# Recognition of a bacterial GAF domain by a minibinder

The target is a bacterial GAF domain-containing protein, and the sequence shown may represent only one domain of it. The site in question combines β-strands, surrounding loops and a short stretch of helix. The binder has 64 residues, with two helices joined by an acidic loop.

Target sequence: MATNRSNALPPQWGNLIENLNATDDNCGNPFFQQAISRLESLWKERVTNQNDKASGVLLSALGQALTVYSTTESVTKAFVHLLPEVLRVSQSPFGFLAEVRYSAPNKPYLYSHAVTDIYKPGFGLYDIVTDLQFHNLDTLNGAIMTGRRPVLTNDPPNDPRSGGLPFGHTGLEAYLGLPFLVDDDLVGATSLGDRSGGYSEREVELLAPLCEIGGLIIATHRNR

Starting binder: MTEKEKEIKKLRALMSFYMVPYGGYDLDDDDDDFDDDDEYDKEERKKLKEIMKKLQEMIDELKS

All structures and binding changes described here are computed predictions, not measurements. Each variant is built on, and compared with, the working design, meaning the best so far. At first this is the starting binder, which the model cannot place reliably on the target.

## Val20Ile

Under Val20Ile, interaction with the target is predicted to be essentially unaffected. The change slightly enlarges a branched hydrophobic side chain in the binder's first helix. The binding mode stays uncertain, and valine is retained.

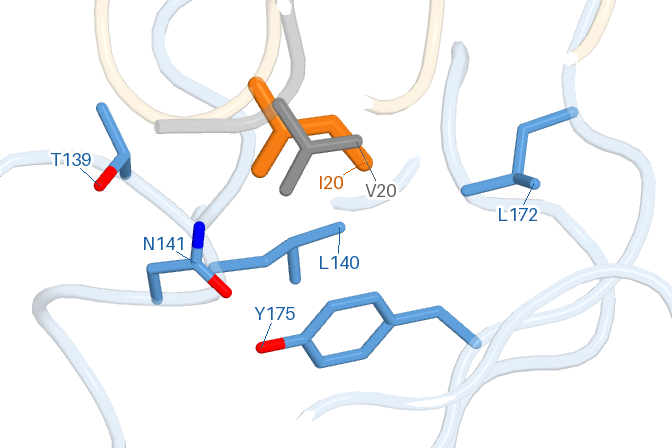
Val20Ile near target Leu140, Leu172 and Tyr175, with the old side chain gray, the new one orange and target residues blue. Here and below, any dashes link polar atoms that lie close in one sampled model; the text goes by what most predictions agree on, which may be fewer bonds.

## Tyr40Leu

Tyr40Leu likely makes the binder neither tighter nor looser. An aromatic ring in the second helix becomes a smaller aliphatic group, but neither version has a dependable placement from which to read contacts. Tyrosine stays.

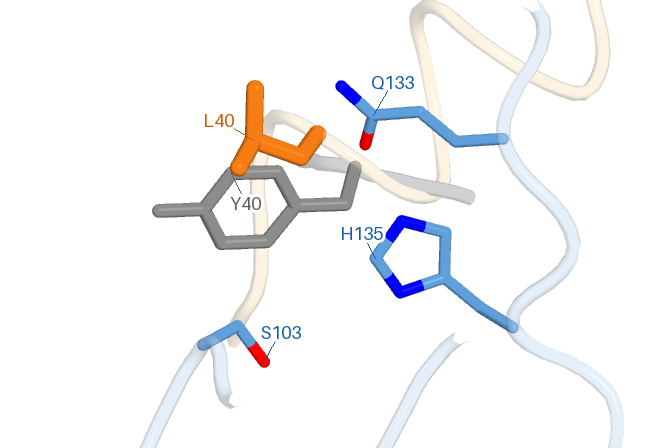
Tyr40Leu near target Ser103, Gln133 and His135.

## Tyr18Val and Gly24Ala

The model places this pair about level with the working design. It removes a ring from the first helix and adds a methyl group to the loop. The complex remains ill defined, and neither change is kept.

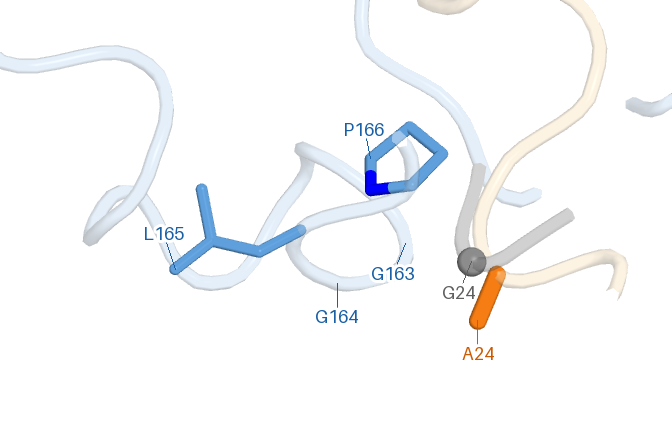
Gly24Ala beside target Gly163, Gly164, Leu165 and Pro166.

## Glu7Phe, Ile51Thr and Lys54Gln

This variant is likely a looser binder than the working design. The first helix exchanges an acid for an aromatic ring, while the second loses a hydrophobic side chain and a positive charge. With no reliable docking, contacts cannot explain the decline. The set is discarded.

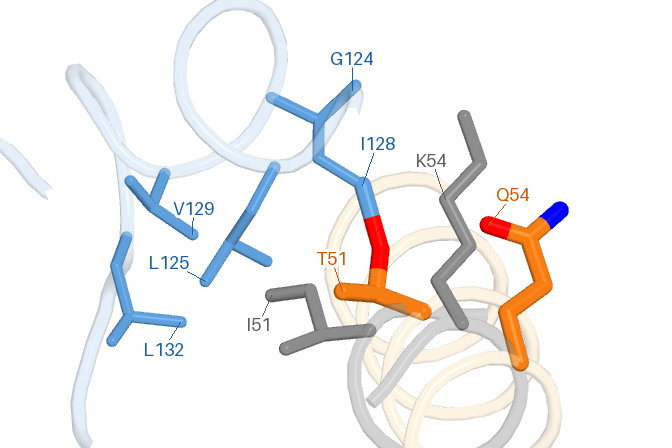
Ile51Thr and Lys54Gln near target Leu125, Ile128 and Val129.

## Glu7Gln, Glu44Arg and Glu50Asp

With these changes in place, predicted binding falls. Of three helical glutamates, one is neutralized, one reversed in charge and one shortened. The binder's position is still unresolved, so the cause is unclear, and the starting sequence stands.

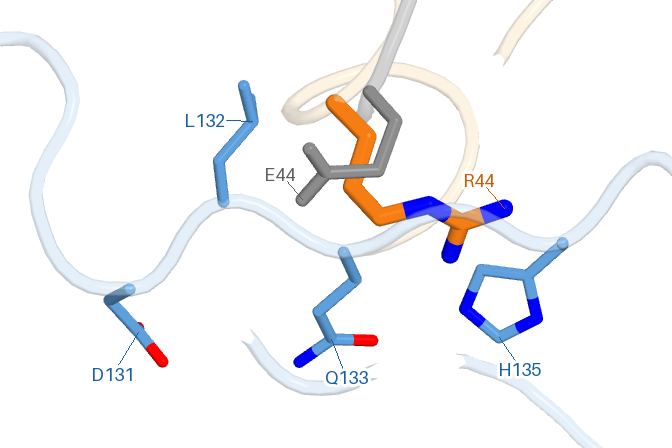
Glu44Arg near target Asp131, Leu132, Gln133 and His135.

## Gly24Asn and Lys54Arg

Once these changes are made, the binder is expected to grip the target more tightly. A defined complex now emerges. In the second helix, Arg54 forms a salt bridge with target Asp127, hydrogen-bonds to the backbone of target Gly124 and lies against target Leu125 and Ile128. Asn24, in the loop, only grazes target Gly163 and Leu165.

Arginine's broad guanidinium group can engage a carboxylate and a carbonyl together, which plausibly suits this loop. The two changes are not separated, however, so the gain belongs to the pair. Both enter the working design.

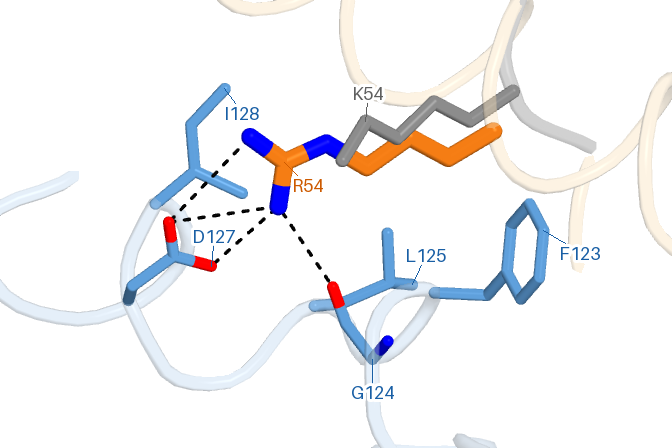
Lys54Arg beside target Gly124, Leu125, Asp127 and Ile128.

## Arg54Lys and Leu55Tyr

Under this variant, predicted interaction is strongly disfavoured. The defined binding mode dissolves, taking with it the Arg54 network and the contact between binder Leu55 and target Leu125. Lysine may be unable to replace arginine despite its equal charge, or tyrosine may be too bulky next door. Both changes are rejected.

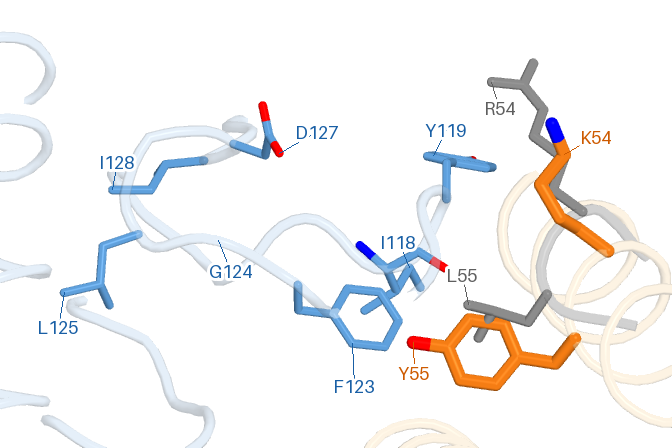
Arg54Lys and Leu55Tyr near target Gly124, Leu125, Asp127 and Ile128.

## Pro21Leu

Pro21Leu likely makes the binder much tighter. Proline, late in the first helix, touches only target Phe134. Leucine keeps that contact, reaches target Phe96 and Asn141, and makes a backbone hydrogen bond to Asn141. Its longer hydrophobic side chain probably fills this aromatic patch better, and removing proline may also relax the backbone.

The surroundings adjust: binder Val20 gains target Leu165 and Leu172, and binder Glu44 shifts from target Gln133 to Phe134. Binder Phe17 loses target Phe96, and binder Ile51 loses target Leu125. Leu21 is carried forward.

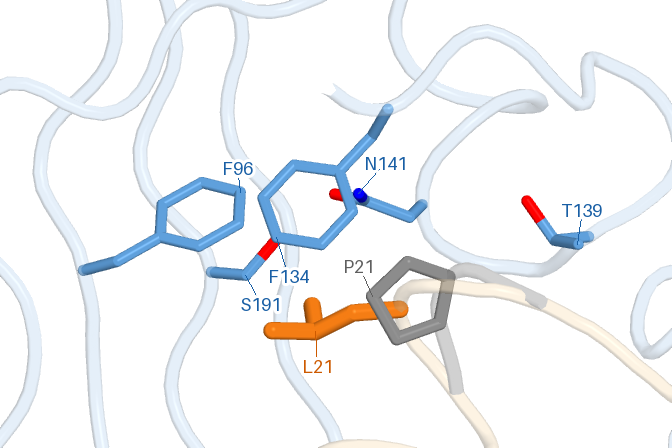
Pro21Leu among target Phe96, Phe134 and Asn141.

## Tyr22Ser and Ile51Tyr

The model places this pair far below the working design. In the first helix, Ser22 still touches target Phe134 but lacks the backbone hydrogen bond that Tyr22 makes to target Asn136. In the second, Tyr51 meets target Val129, as isoleucine does.

Binder Leu21 also loses its hydrogen bond to target Asn141, while binder Tyr18 and Val20 lose target Val129 and Tyr175, respectively. This suggests an unseated first helix, whether through the missing ring or the added one. Neither change is kept.

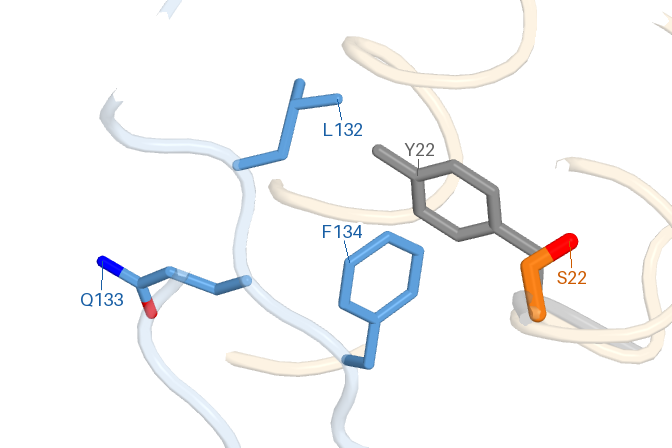
Tyr22Ser near target Leu132, Gln133 and Phe134.

## Lys10Arg, Ser16Ala and Met19Arg

This variant is likely a tighter binder than the working design. All three changes lie in the first helix. Arg10 preserves lysine's contact with target Phe94 and adds a salt bridge to target Asp117. Ala16 gives up serine's hydrogen bond to the backbone of target Gly171 but still rests on Gly171 and Leu172. Arg19 lies against target Pro166, as methionine does, and binder Val20 loses target Leu165.

The new ion pair and alanine's preference for helices are both plausible contributors, though no change is tested alone. All three join the working design.

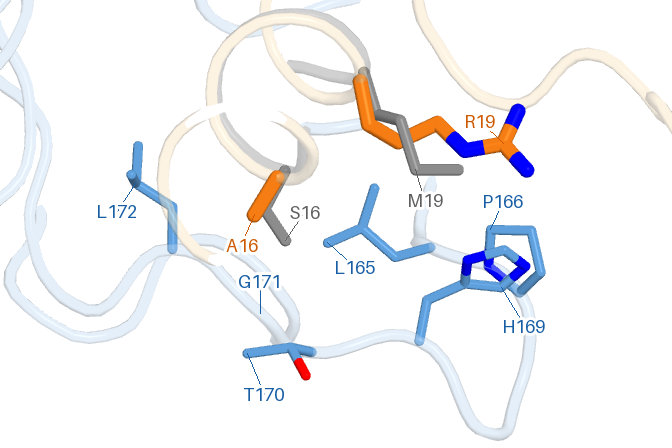
Ser16Ala and Met19Arg near target Pro166, Gly171 and Leu172.

## Glu44Asp

With Glu44Asp in place, predicted binding stays about level. Glutamate, in the second helix, contacts target Phe134 and His135 and hydrogen-bonds to the His135 backbone. The shorter aspartate loses Phe134 but keeps that bond and adds another to His135. Elsewhere, binder Asp38 gains a salt bridge to target Lys107 and binder Tyr18 loses target Val129. The trade appears even, and glutamate stays.

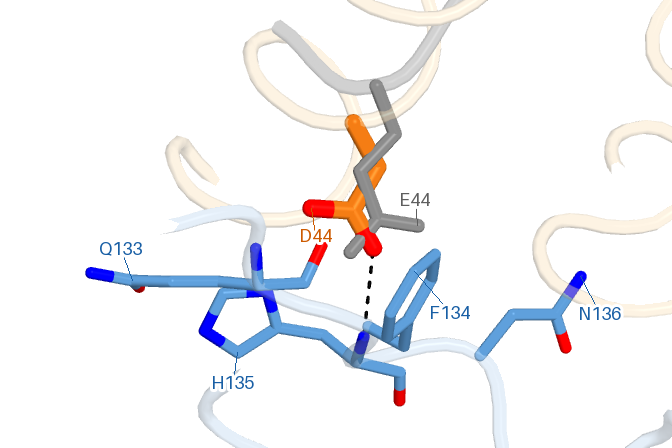
Glu44Asp beside target Phe134 and His135.

## Gly23Asp and Glu44Asp

Once this pair is introduced, the binder is expected to hold the target far more loosely. Loop residue 23 only brushes target Asn136 and Thr139, before and after. Asp44 now barely reaches target Gln133 and His135, binder Tyr22 loses its hydrogen bond to target Asn136, and binder Asn24 loses target Pro166.

Because Glu44Asp alone is roughly neutral, Gly23Asp is the likely cause, at least in this pairing. Glycine may allow a turn out of the first helix that aspartate disturbs. The pair is dropped.

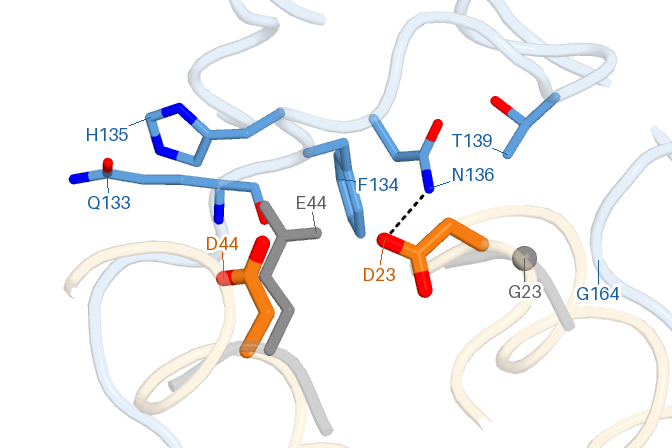
Gly23Asp and Glu44Asp near target Gln133, His135, Asn136 and Thr139.

## Glu43Leu and Glu44Asp

Under this variant, predicted interaction is largely unaffected. Position 43, in the second helix, makes no lasting target contact as either residue. Asp44 again exchanges target Phe134 for an extra hydrogen bond to His135, and binder Tyr18 moves from target Val129 to Leu132. The working design is unchanged.

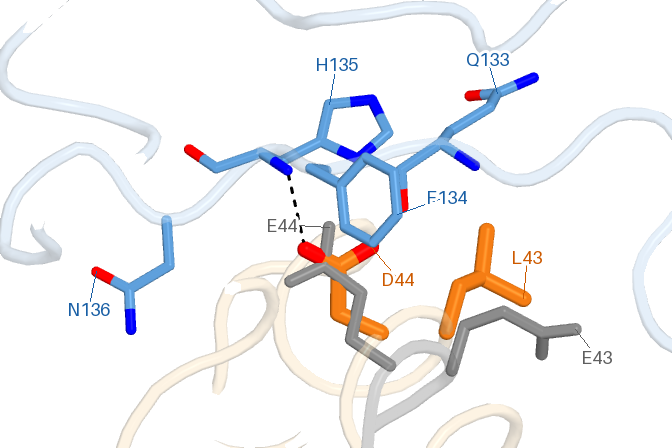
Glu43Leu and Glu44Asp, with target Gln133, Phe134, His135 and Asn136.

## Glu43Leu

Glu43Leu alone likely leaves the binder about as tight as before. The leucine finds no steady partner, which probably explains why added hydrophobicity brings nothing. Binder Arg10 loses its salt bridge to target Asp117 without an evident penalty, so that ion pair may be dispensable. Glu43 stays.

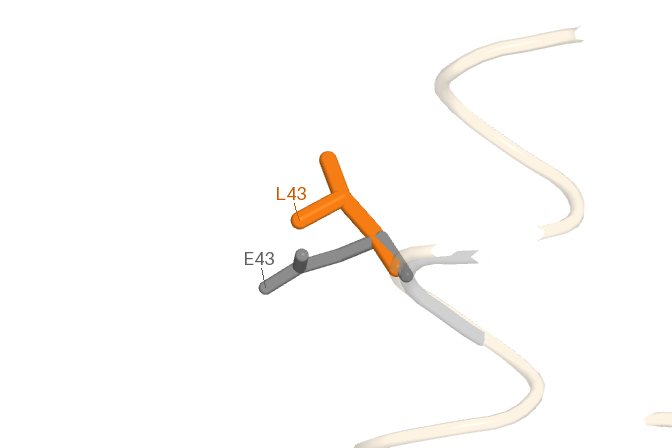
Glu43Leu, with no target residue close enough to be drawn.

## Ala13Met, Tyr22Asn and Glu44Leu

The model places this set below the working design. In the first helix, Met13 extends alanine's contact with target Phe94 to Thr170, Leu172 and Glu173. Asn22, however, only skims target Phe134 and loses the backbone bond to Asn136. Leu44 lies on target Leu132, Gln133 and Phe134 but cannot make glutamate's side-chain hydrogen bond.

Binder Arg19 gains a hydrogen bond to target His169, while binder Lys47 loses one to target Ile128. The losses seem to outweigh the new contacts, although no single change can be blamed. The set is not adopted.

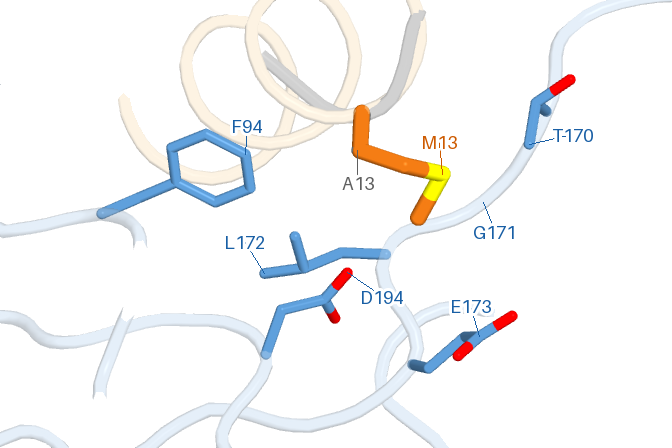
Ala13Met near target Phe94, Thr170, Leu172 and Glu173.

## The resulting design

The best design carries Lys10Arg, Ser16Ala, Met19Arg, Pro21Leu, Gly24Asn and Lys54Arg. It is predicted to bind far better than the starting sequence, through a confidently modelled interface.

Final binder: MTEKEKEIKRLRALMAFYRVLYGNYDLDDDDDDFDDDDEYDKEERKKLKEIMKRLQEMIDELKS

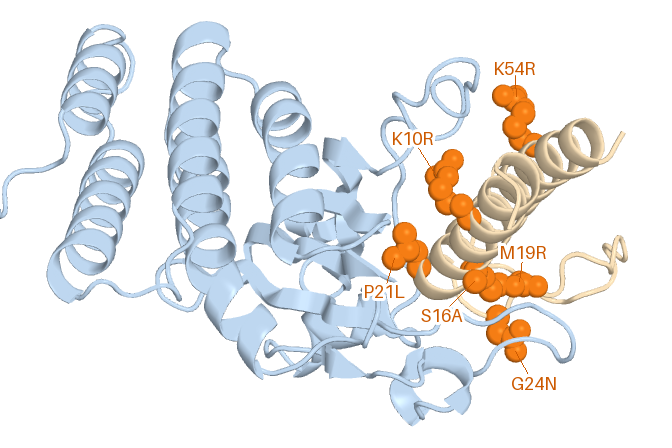
The final complex, with the target pale blue, the binder pale orange and side chains that differ from the start as orange spheres.

## What the target asks of a binder

The predictions favor a first helix with a hydrophobic face. Leu21 has the clearest support, against target Phe96, Phe134 and Asn141. Around it, binder Ala13, Leu14 and Phe17 cover target Phe94, Val20 meets target Leu140, Leu172 and Tyr175, and Tyr22 rests on target Phe134. Arg10, Ala16 and Arg19 are favored as a group.

In the second helix, the predictions favor arginine at 54, facing target Asp127 and Gly124, flanked by aliphatic Ile51 and Leu55. This arginine arrives together with Asn24 in the loop. Position 44 accepts either acid as a hydrogen-bonding partner for target His135, while leucine at 43 offers no gain.

Proline at 21 and aspartate in place of Gly23 are best avoided. Small polar residues at 22, tyrosine at 51 or 55, a return to lysine at 54, and leucine or arginine at 44 also call for caution, though each lowers predicted binding only in variants that carry other changes too.